A valine on a loop, with a threonine and a proline just beyond it, marks the binding site on this target, a DUF982 domain-containing protein from Alphaproteobacteria. The binder is a 94-residue minibinder that faces the site with its third and fourth helices. All structures and outcomes here are computed, and none has been tested by experiment.

Target sequence: MAEHAIHPPIHLVTHPDEPVRSLEAAAKVIRRHAGDQLDRKAEHVLHQIKSAATLEQAEAAGKTFRAWAEAEGLLLVPPEDRKRA

Starting binder: SRELVREIRETLEEIARKTPPSDPELKRIGERVRRIVERAVREGTIPALREAHKQLVEIMEKLDLKSEARKVFRKNIKRLLRLLYEMVVELESQ

The predicted pose of the binder on its target:
Amino acid sequence: MAEHAIHPPIHLVTHPDEPVRSLEAAAKVIRRHAGDQLDRKAEHVLHQIKSAATLEQAEAAGKTFRAWAEAEGLLLVPPEDRKRA
Amino acid sequence: SRELVREIRETLEEIARKTPPSDPELKRIGERVRRIVERAVREGTIPALREAHKQLVEIMEKLDLKSEARKVFRKNIKRLLRLLYEMVVELESQ
Repeated sequence: MAEHAIHPPIHLVTHPDEPVRSLEAAAKVIRRHAGDQLDRKAEHVLHQIKSAATLEQAEAAGKTFRAWAEAEGLLLVPPEDRKRA
Repeated sequence: SRELVREIRETLEEIARKTPPSDPELKRIGERVRRIVERAVREGTIPALREAHKQLVEIMEKLDLKSEARKVFRKNIKRLLRLLYEMVVELESQ
């Protein structure tokens, strides 16, 4: 269970008060966002999540998910260090 | 914030500009999005902004992604979601 956790939790623009705290939750986000047309990038992230067996692999999958969420415009950056211009 | 409101208006204009005449359903959805967002920004309260955010998520999640224009629309909705939430955070920090 601990090896499937995402820490720190990842905040998304769609559910900013319900951050992604696990690889299982991350996989659900990907499938819901891609719908019926899972592209190659989403397939790669899902594969990495599904194949993660060690803590190191789980941490790498979490980082890959974060990068995917950022590229998809889903990533919400925490506000504590942002500057308003 | 004036910058957040400007970015919201620019995004609503992009939604209108990028909605093809061949998809009148998407045009109707975009007009609904504009009404929801403009009302919430005009009211300017945390509850109104949170409600607008919720309604946009529901619209986005029900959207059939059958065209590239609809994928672009979804991208612009995600931009609006970020901006609405940033307005909430700004108000909470005051």

Each trial edits the parent, the best design so far. Residues belong to the binder unless marked as the target's.

## Trial 1: His53 and Tyr85

The edits are His53 to Val and Tyr85 to Ile. His53, on helix 3, hydrogen-bonds to the backbone of target Val13 and lies against target Thr14 and Pro16. Tyr85, on helix 4, rests on target Pro16 and Leu76.

The pair appears to leave predicted affinity much lower. The binder shifts, and although Ile85 still meets the target, Val53 keeps only target Pro16. Losing the hydrogen bond or either ring could be responsible.

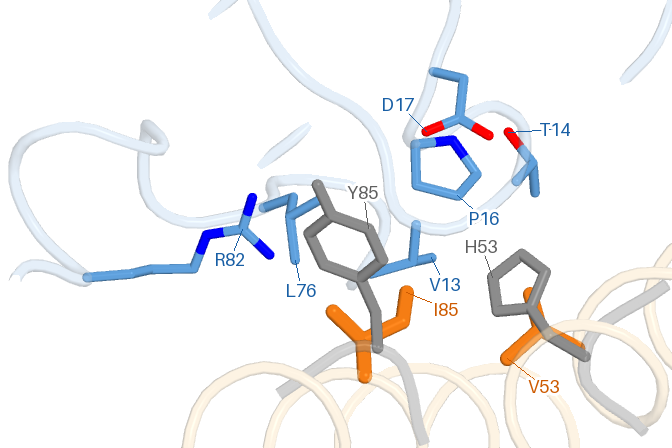
Tyr85 to Ile and His53 to Val near target Val13, Thr14, Pro16 and Leu76, with old side chains gray, new ones orange and target residues blue. Only one of the repeated predictions is pictured each time, with dashes for its possible hydrogen bonds; the text follows the consensus of the predictions, so the two can differ.

## Trial 2: Lys78

The edit is Lys78 to Leu, on helix 4. The lysine touches target Val13 and Leu74, and hydrogen-bonds to target His33 and the backbone of target Glu72.

This edit improves predicted binding and is carried forward. Leu78 sits against target Val13 and Gly73, while Lys75 gains a hydrogen bond to the backbone of target Ala71. This largely nonpolar spot probably suits leucine better than a partly buried charge.

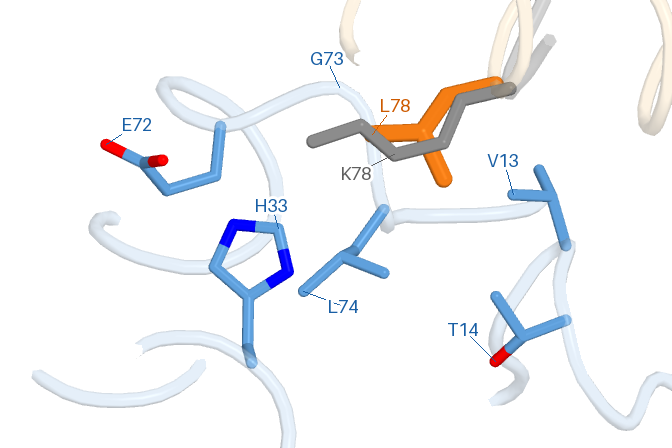
Lys78 to Leu among target Val13, His33, Glu72, Gly73 and Leu74.

## Trial 3: Arg50 and Val89

Arg50 to Ser is paired with Val89 to Pro. Arg50, on helix 3, forms a salt bridge with target Asp17; Val89, on helix 4, has no lasting contact.

The variant shows a predicted loss of affinity. Neither new residue engages the target, and Leu78 loses target Val13. The missing salt bridge may matter, but proline, which lacks a backbone amide hydrogen, could also disturb the helix.

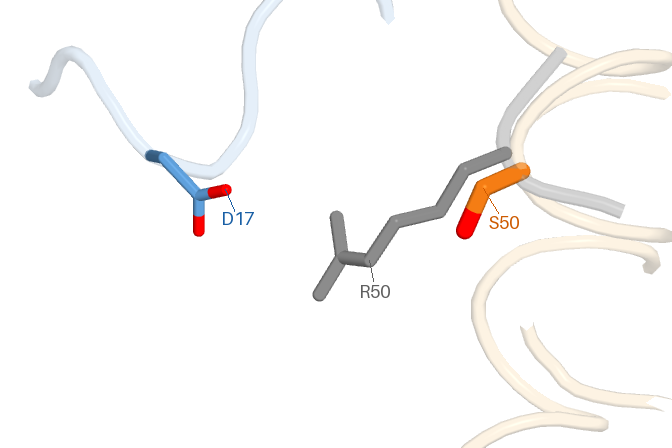
Arg50 to Ser beside target Asp17.

## Trial 4: Met60 and Arg74

Consider Met60 to Ser with Arg74 to Asn. Met60, on helix 3, grazes target Thr14. Arg74, on helix 4, lies against target His33, hydrogen-bonding to its side chain and backbone.

Predicted affinity is about level with the parent's. Ser60 loses contact and Asn74 only brushes target His33, suggesting that the arginine's hydrogen bonds contribute little overall.

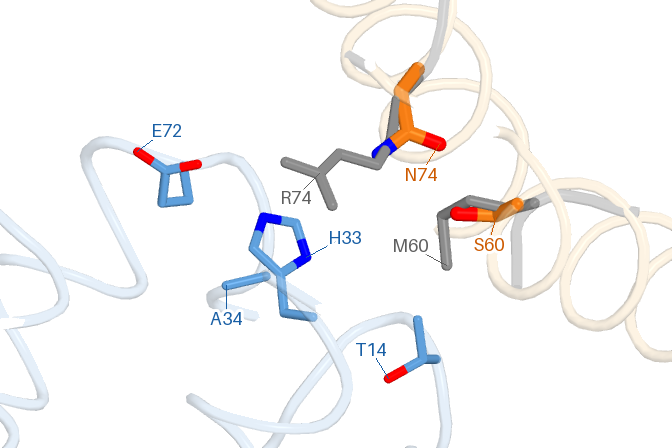
Arg74 to Asn and Met60 to Ser near target Thr14 and His33.

## Trial 5: Tyr85

Tyr85 to Arg replaces the ring resting on target Pro16 and Leu76.

The edit leaves predicted affinity far lower. Arg85 touches the same residues, but the salt bridges from Arg50 to target Asp17 and from Glu86 to target Arg82 disappear. A flexible, charged chain is probably a poor substitute for an aromatic ring on this nonpolar surface.

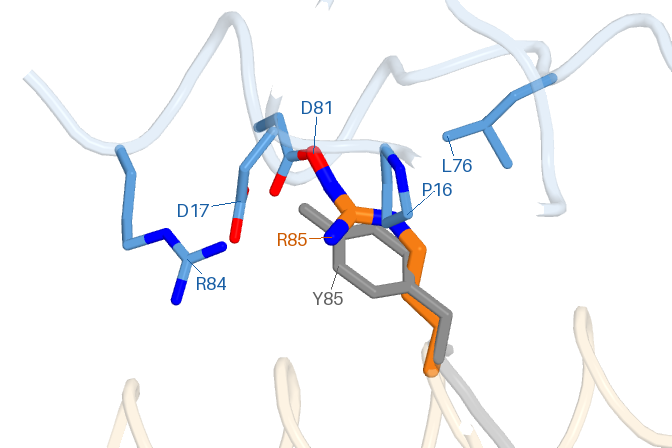
Tyr85 to Arg near target Pro16, Asp17 and Leu76.

## Trial 6: His53, Arg74 and Lys75

The edits are His53 to Leu, Arg74 to His and Lys75 to Trp. The old residues hydrogen-bond, respectively, to target Val13, His33 and Ala71.

Together they severely impair predicted binding. Leu53 makes no stable contact, His74 just grazes target His33, and Trp75 leans on target Glu72 and Gly73. The effects cannot be separated, though the loss of His53 is shared with trial 1.

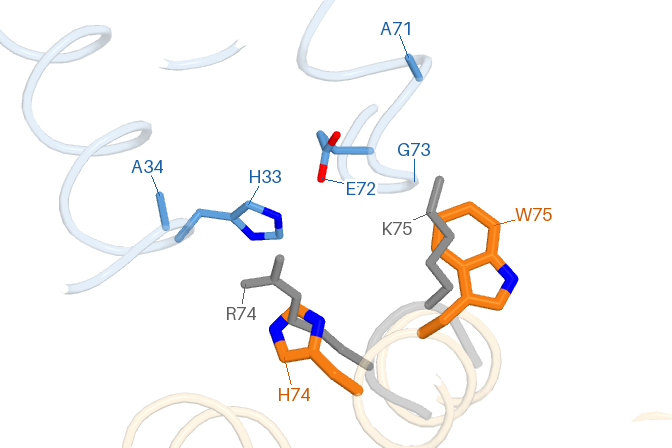
Lys75 to Trp and Arg74 to His near target His33, Ala71, Glu72 and Gly73.

## Trial 7: Val57 and Arg82

Val57 to Asn accompanies Arg82 to Gln. Val57, on helix 3, touches target Thr14; the binder's Arg82, on helix 4, skims target Val13 and Leu76.

The variant gains predicted affinity and becomes the parent. Asn57 adds a hydrogen bond to the backbone of target Thr14. Gln82 meets target Val13 and hydrogen-bonds to the backbone of target Val77, while Glu7 forms a salt bridge with target Arg82. Either amide could help, since both find backbone partners, and Gln82 also removes a positive charge near that target arginine.

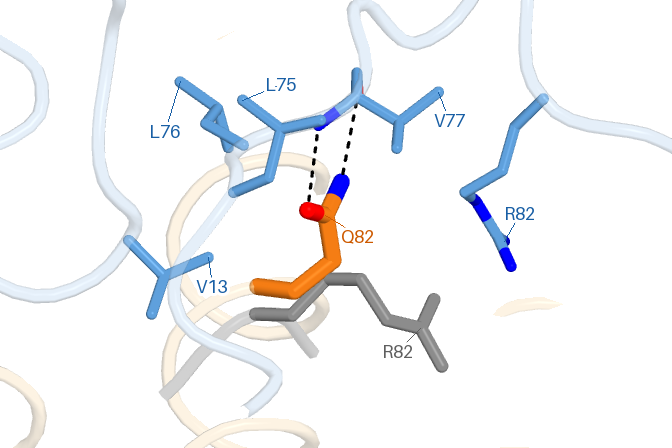
Arg82 to Gln near target Val13, Leu76, Val77 and Arg82.

## Trial 8: Asn57 and Asp64

Consider Asn57 to Val with Asp64 to Asn. Asn57 hydrogen-bonds to target Thr14, while Asp64, in the loop between helices 3 and 4, has no lasting contact.

Predicted affinity is essentially unmoved, and the parent stays. Val57 touches target Thr14 without the hydrogen bond, and Asn64 stays free. This points to Gln82 as the likelier source of the previous gain.

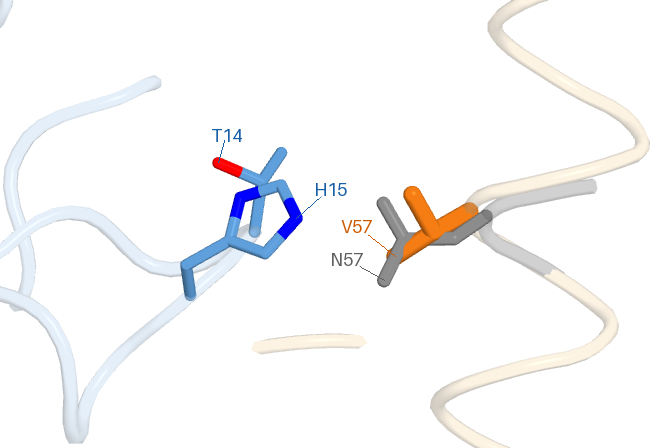
Asn57 to Val beside target Thr14 and His15.

## Trial 9: Arg74 and Leu81

The edits are Arg74 to Val and Leu81 to Gln. Arg74 hydrogen-bonds to target His33, and Leu81, on helix 4, covers target Val13 and Thr14.

They seem to leave predicted affinity where it was. Val74 hardly reaches target His33, Gln81 keeps only target Thr14, and Glu61 loses its salt bridge with target Arg32. Tyr85 gains contact with target Pro79, which may compensate.

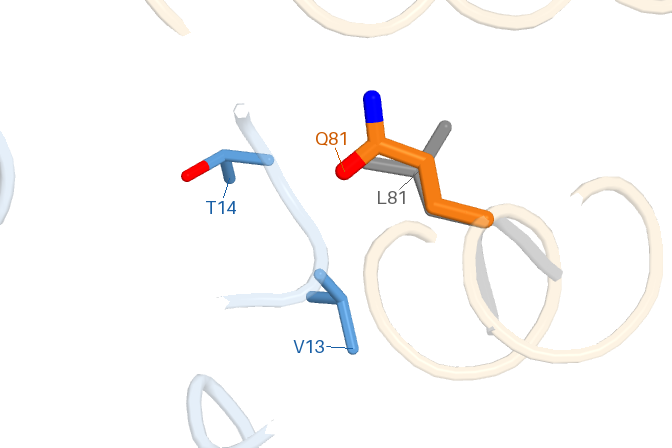
Leu81 to Gln beside target Val13 and Thr14.

## Trial 10: Leu78 and Gln82

Leu78 to His is combined with Gln82 to Tyr. Leu78 now touches target Val13, Gly73 and Leu74, and Gln82 hydrogen-bonds to the backbone of target Val77.

These edits greatly weaken predicted binding. His78 keeps the leucine's neighbors. Tyr82 touches target Val13 and Leu76 and hydrogen-bonds to target Arg82, but the backbone bond and Glu7's salt bridge are gone. Either ring may be too bulky or rigid for its place.

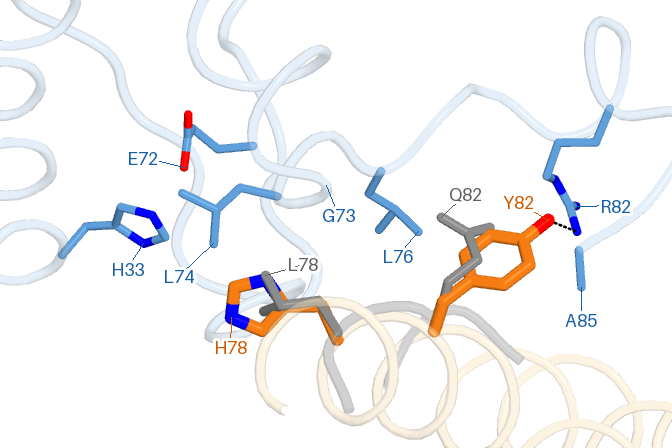
Leu78 to His and Gln82 to Tyr near target Gly73, Leu74, Leu76 and Arg82.

## Trial 11: Val72

Val72 to Glu alters a helix 4 residue with no stable target contact.

The variant roughly matches the parent in predicted affinity. Glu72 also stays clear of the target, which probably explains the tolerance.

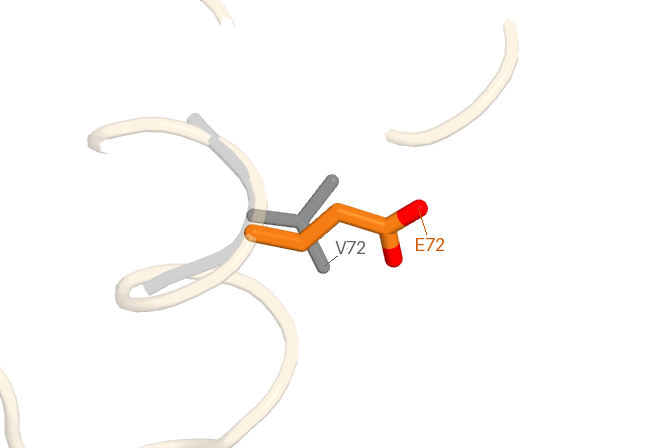
Val72 to Glu, with no target residue close enough to draw.

## Trial 12: Asp64

Consider Asp64 to Asn alone, at a loop position that does not engage the target.

Predicted affinity is neither appreciably raised nor lowered. Asn64 finds no partner, so removing the charge apparently does little in this parent.

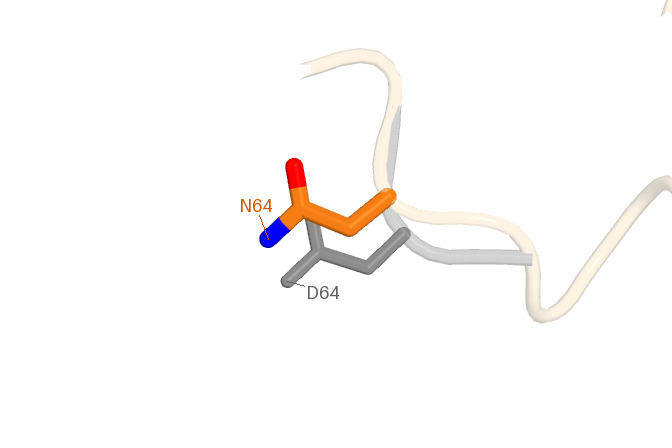
Asp64 to Asn, with no target residue near enough to show.

## Trial 13: Glu3 and Met60

The edits are Glu3 to Gln and Met60 to Gln. Glu3, on helix 1, has no lasting contact, and Met60 brushes target Thr14.

Predicted affinity stays about the same. The glutamines repeat that pattern, suggesting that both positions are peripheral.

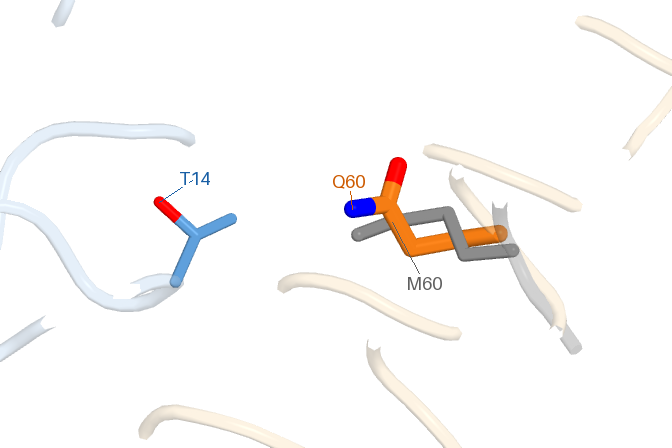
Met60 to Gln beside target Thr14.

## Trial 14: Arg9

Arg9 to Glu reverses a charge on helix 1 that has no steady partner on the target.

This has no clear effect on predicted binding. Glu9 likewise makes no contact and is probably too distant to matter.

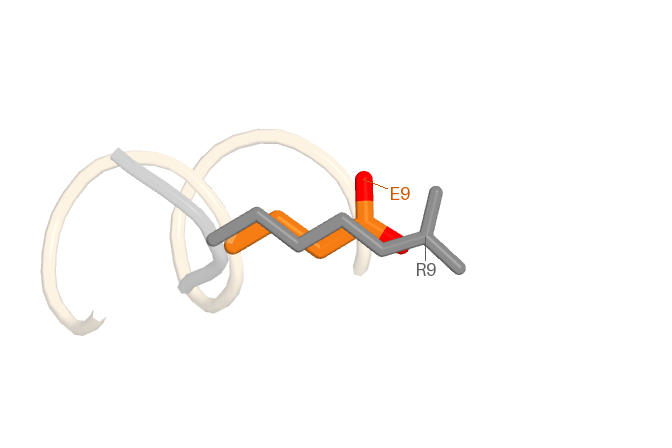
Arg9 to Glu, with no target residue within drawing range.

## Trial 15: His53 and Lys75

His53 to Leu is paired with Lys75 to Arg. His53 holds the target's Val13 loop, while Lys75 hydrogen-bonds to the backbone of target Ala71 and touches target Glu72.

The variant loses predicted affinity. Arg75 preserves the lysine's contacts and adds target Gly73, whereas Leu53 again disengages. The likelier cause is therefore position 53, where leucine cannot supply histidine's hydrogen bond.

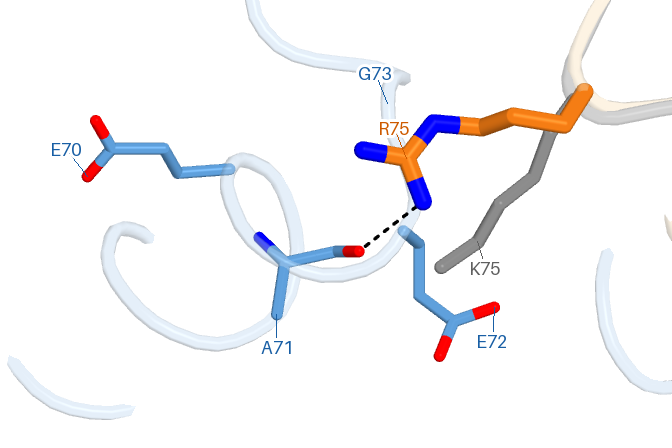
Lys75 to Arg near target Ala71, Glu72 and Gly73.

## Trial 16: Glu61 and Arg74

Consider Glu61 to Ile with Arg74 to Ser. Glu61, on helix 3, pairs with target Arg32, and Arg74 with the neighboring target His33.

Predicted affinity falls far below the parent's. Ile61 only grazes target Arg32, and Ser74 loses contact. Suspicion falls on Ile61, since other replacements of Arg74 were tolerated. Yet trial 9 lost the same salt bridge and hydrogen bonds without penalty, so the contacts do not fully explain this.

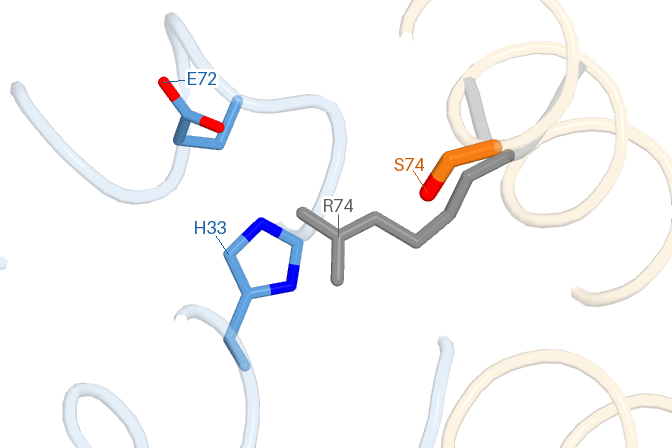
Arg74 to Ser near target His33 and Glu72.

## Trial 17: Asp64, Phe73 and Arg74

The edits are Asp64 to Asn, Phe73 to Val and Arg74 to Ala. Of the old residues, only Arg74 engages the target, at its His33.

The combination leaves predicted affinity higher and becomes the parent. Val73 and Ala74, on helix 4, make no stable contact, but Asn64 now hydrogen-bonds to target Asp36 and Gln37. Leu65 meets target His33 and Lys71 pairs with target Asp39, while Arg50 loses its salt bridge. Since Asn64 alone did little, the smaller side chains may let the binder's loop approach the target, though no single edit can be credited.

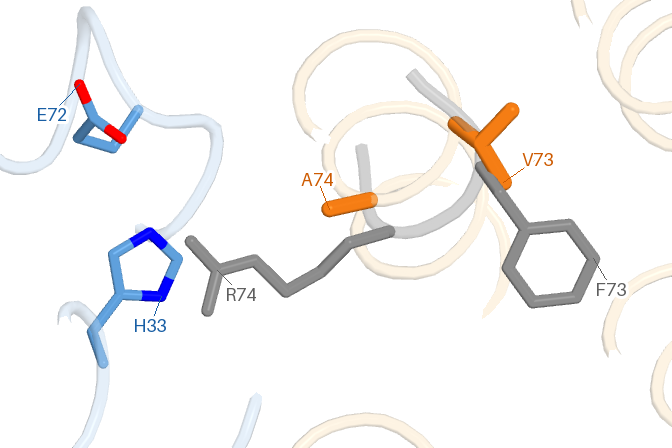
Arg74 to Ala and Phe73 to Val near target His33 and Glu72.

## Trial 18: Leu78

Leu78 to Tyr enlarges the residue lying against target Val13, Gly73 and Leu74.

This edit impairs predicted binding. Tyr78 keeps those contacts, reaches target Thr14 and hydrogen-bonds to target His33. However, Leu65 and Lys71 lose their partners, and Asn64 no longer lies against target Gln37. The larger ring may hold the binder's loop away from the target.

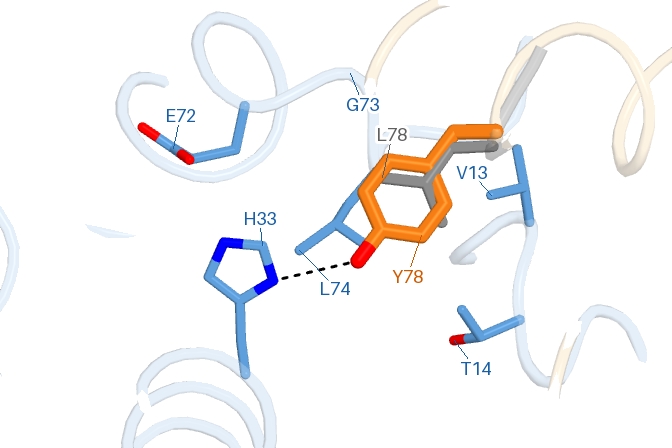
Leu78 to Tyr among target Val13, Thr14, His33, Gly73 and Leu74.

## What the target wants from a binder

The best design comes from trial 17. It carries Val57 to Asn, Asp64 to Asn, Phe73 to Val, Arg74 to Ala, Lys78 to Leu and Arg82 to Gln. Its interface is modelled with confidence, and its predicted binding is far stronger than the starting binder's.

Final binder: SRELVREIRETLEEIARKTPPSDPELKRIGERVRRIVERAVREGTIPALREAHKQLNEIMEKLNLKSEARKVVAKNILRLLQLLYEMVVELESQ

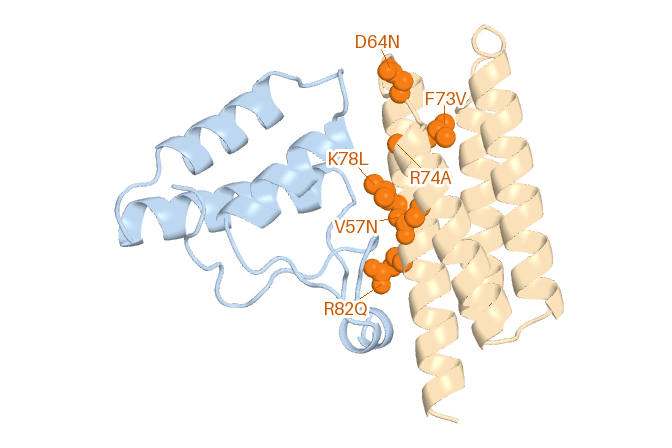
The final complex, with the target pale blue, the binder pale orange and side chains that differ from the start as orange spheres.

The predictions favor leucine at 78, against target Val13, Gly73 and Leu74, and tyrosine at 85, over target Pro16 and Leu76. Beside these they favor polar side chains that reach the target's backbone: histidine at 53 for target Val13 and glutamine at 82 for target Val77, although neither position was edited alone.

At the rim, the favored design sets Glu61 against target Arg32, and Glu7 and Glu86 against target Arg82. Asn64 reaches target Asp36 and Gln37 when accompanied by smaller residues at 73 and 74. Position 57 accepts valine or asparagine, and the edits tried at 3, 9, 60 and 72 make little difference.

The predictions argue against lysine or tyrosine at 78 and arginine at 85. With less certainty, because other edits came with them, they also disfavor aliphatic residues at 53, histidine at 78, tyrosine at 82, isoleucine at 61 or 85, and proline at 89.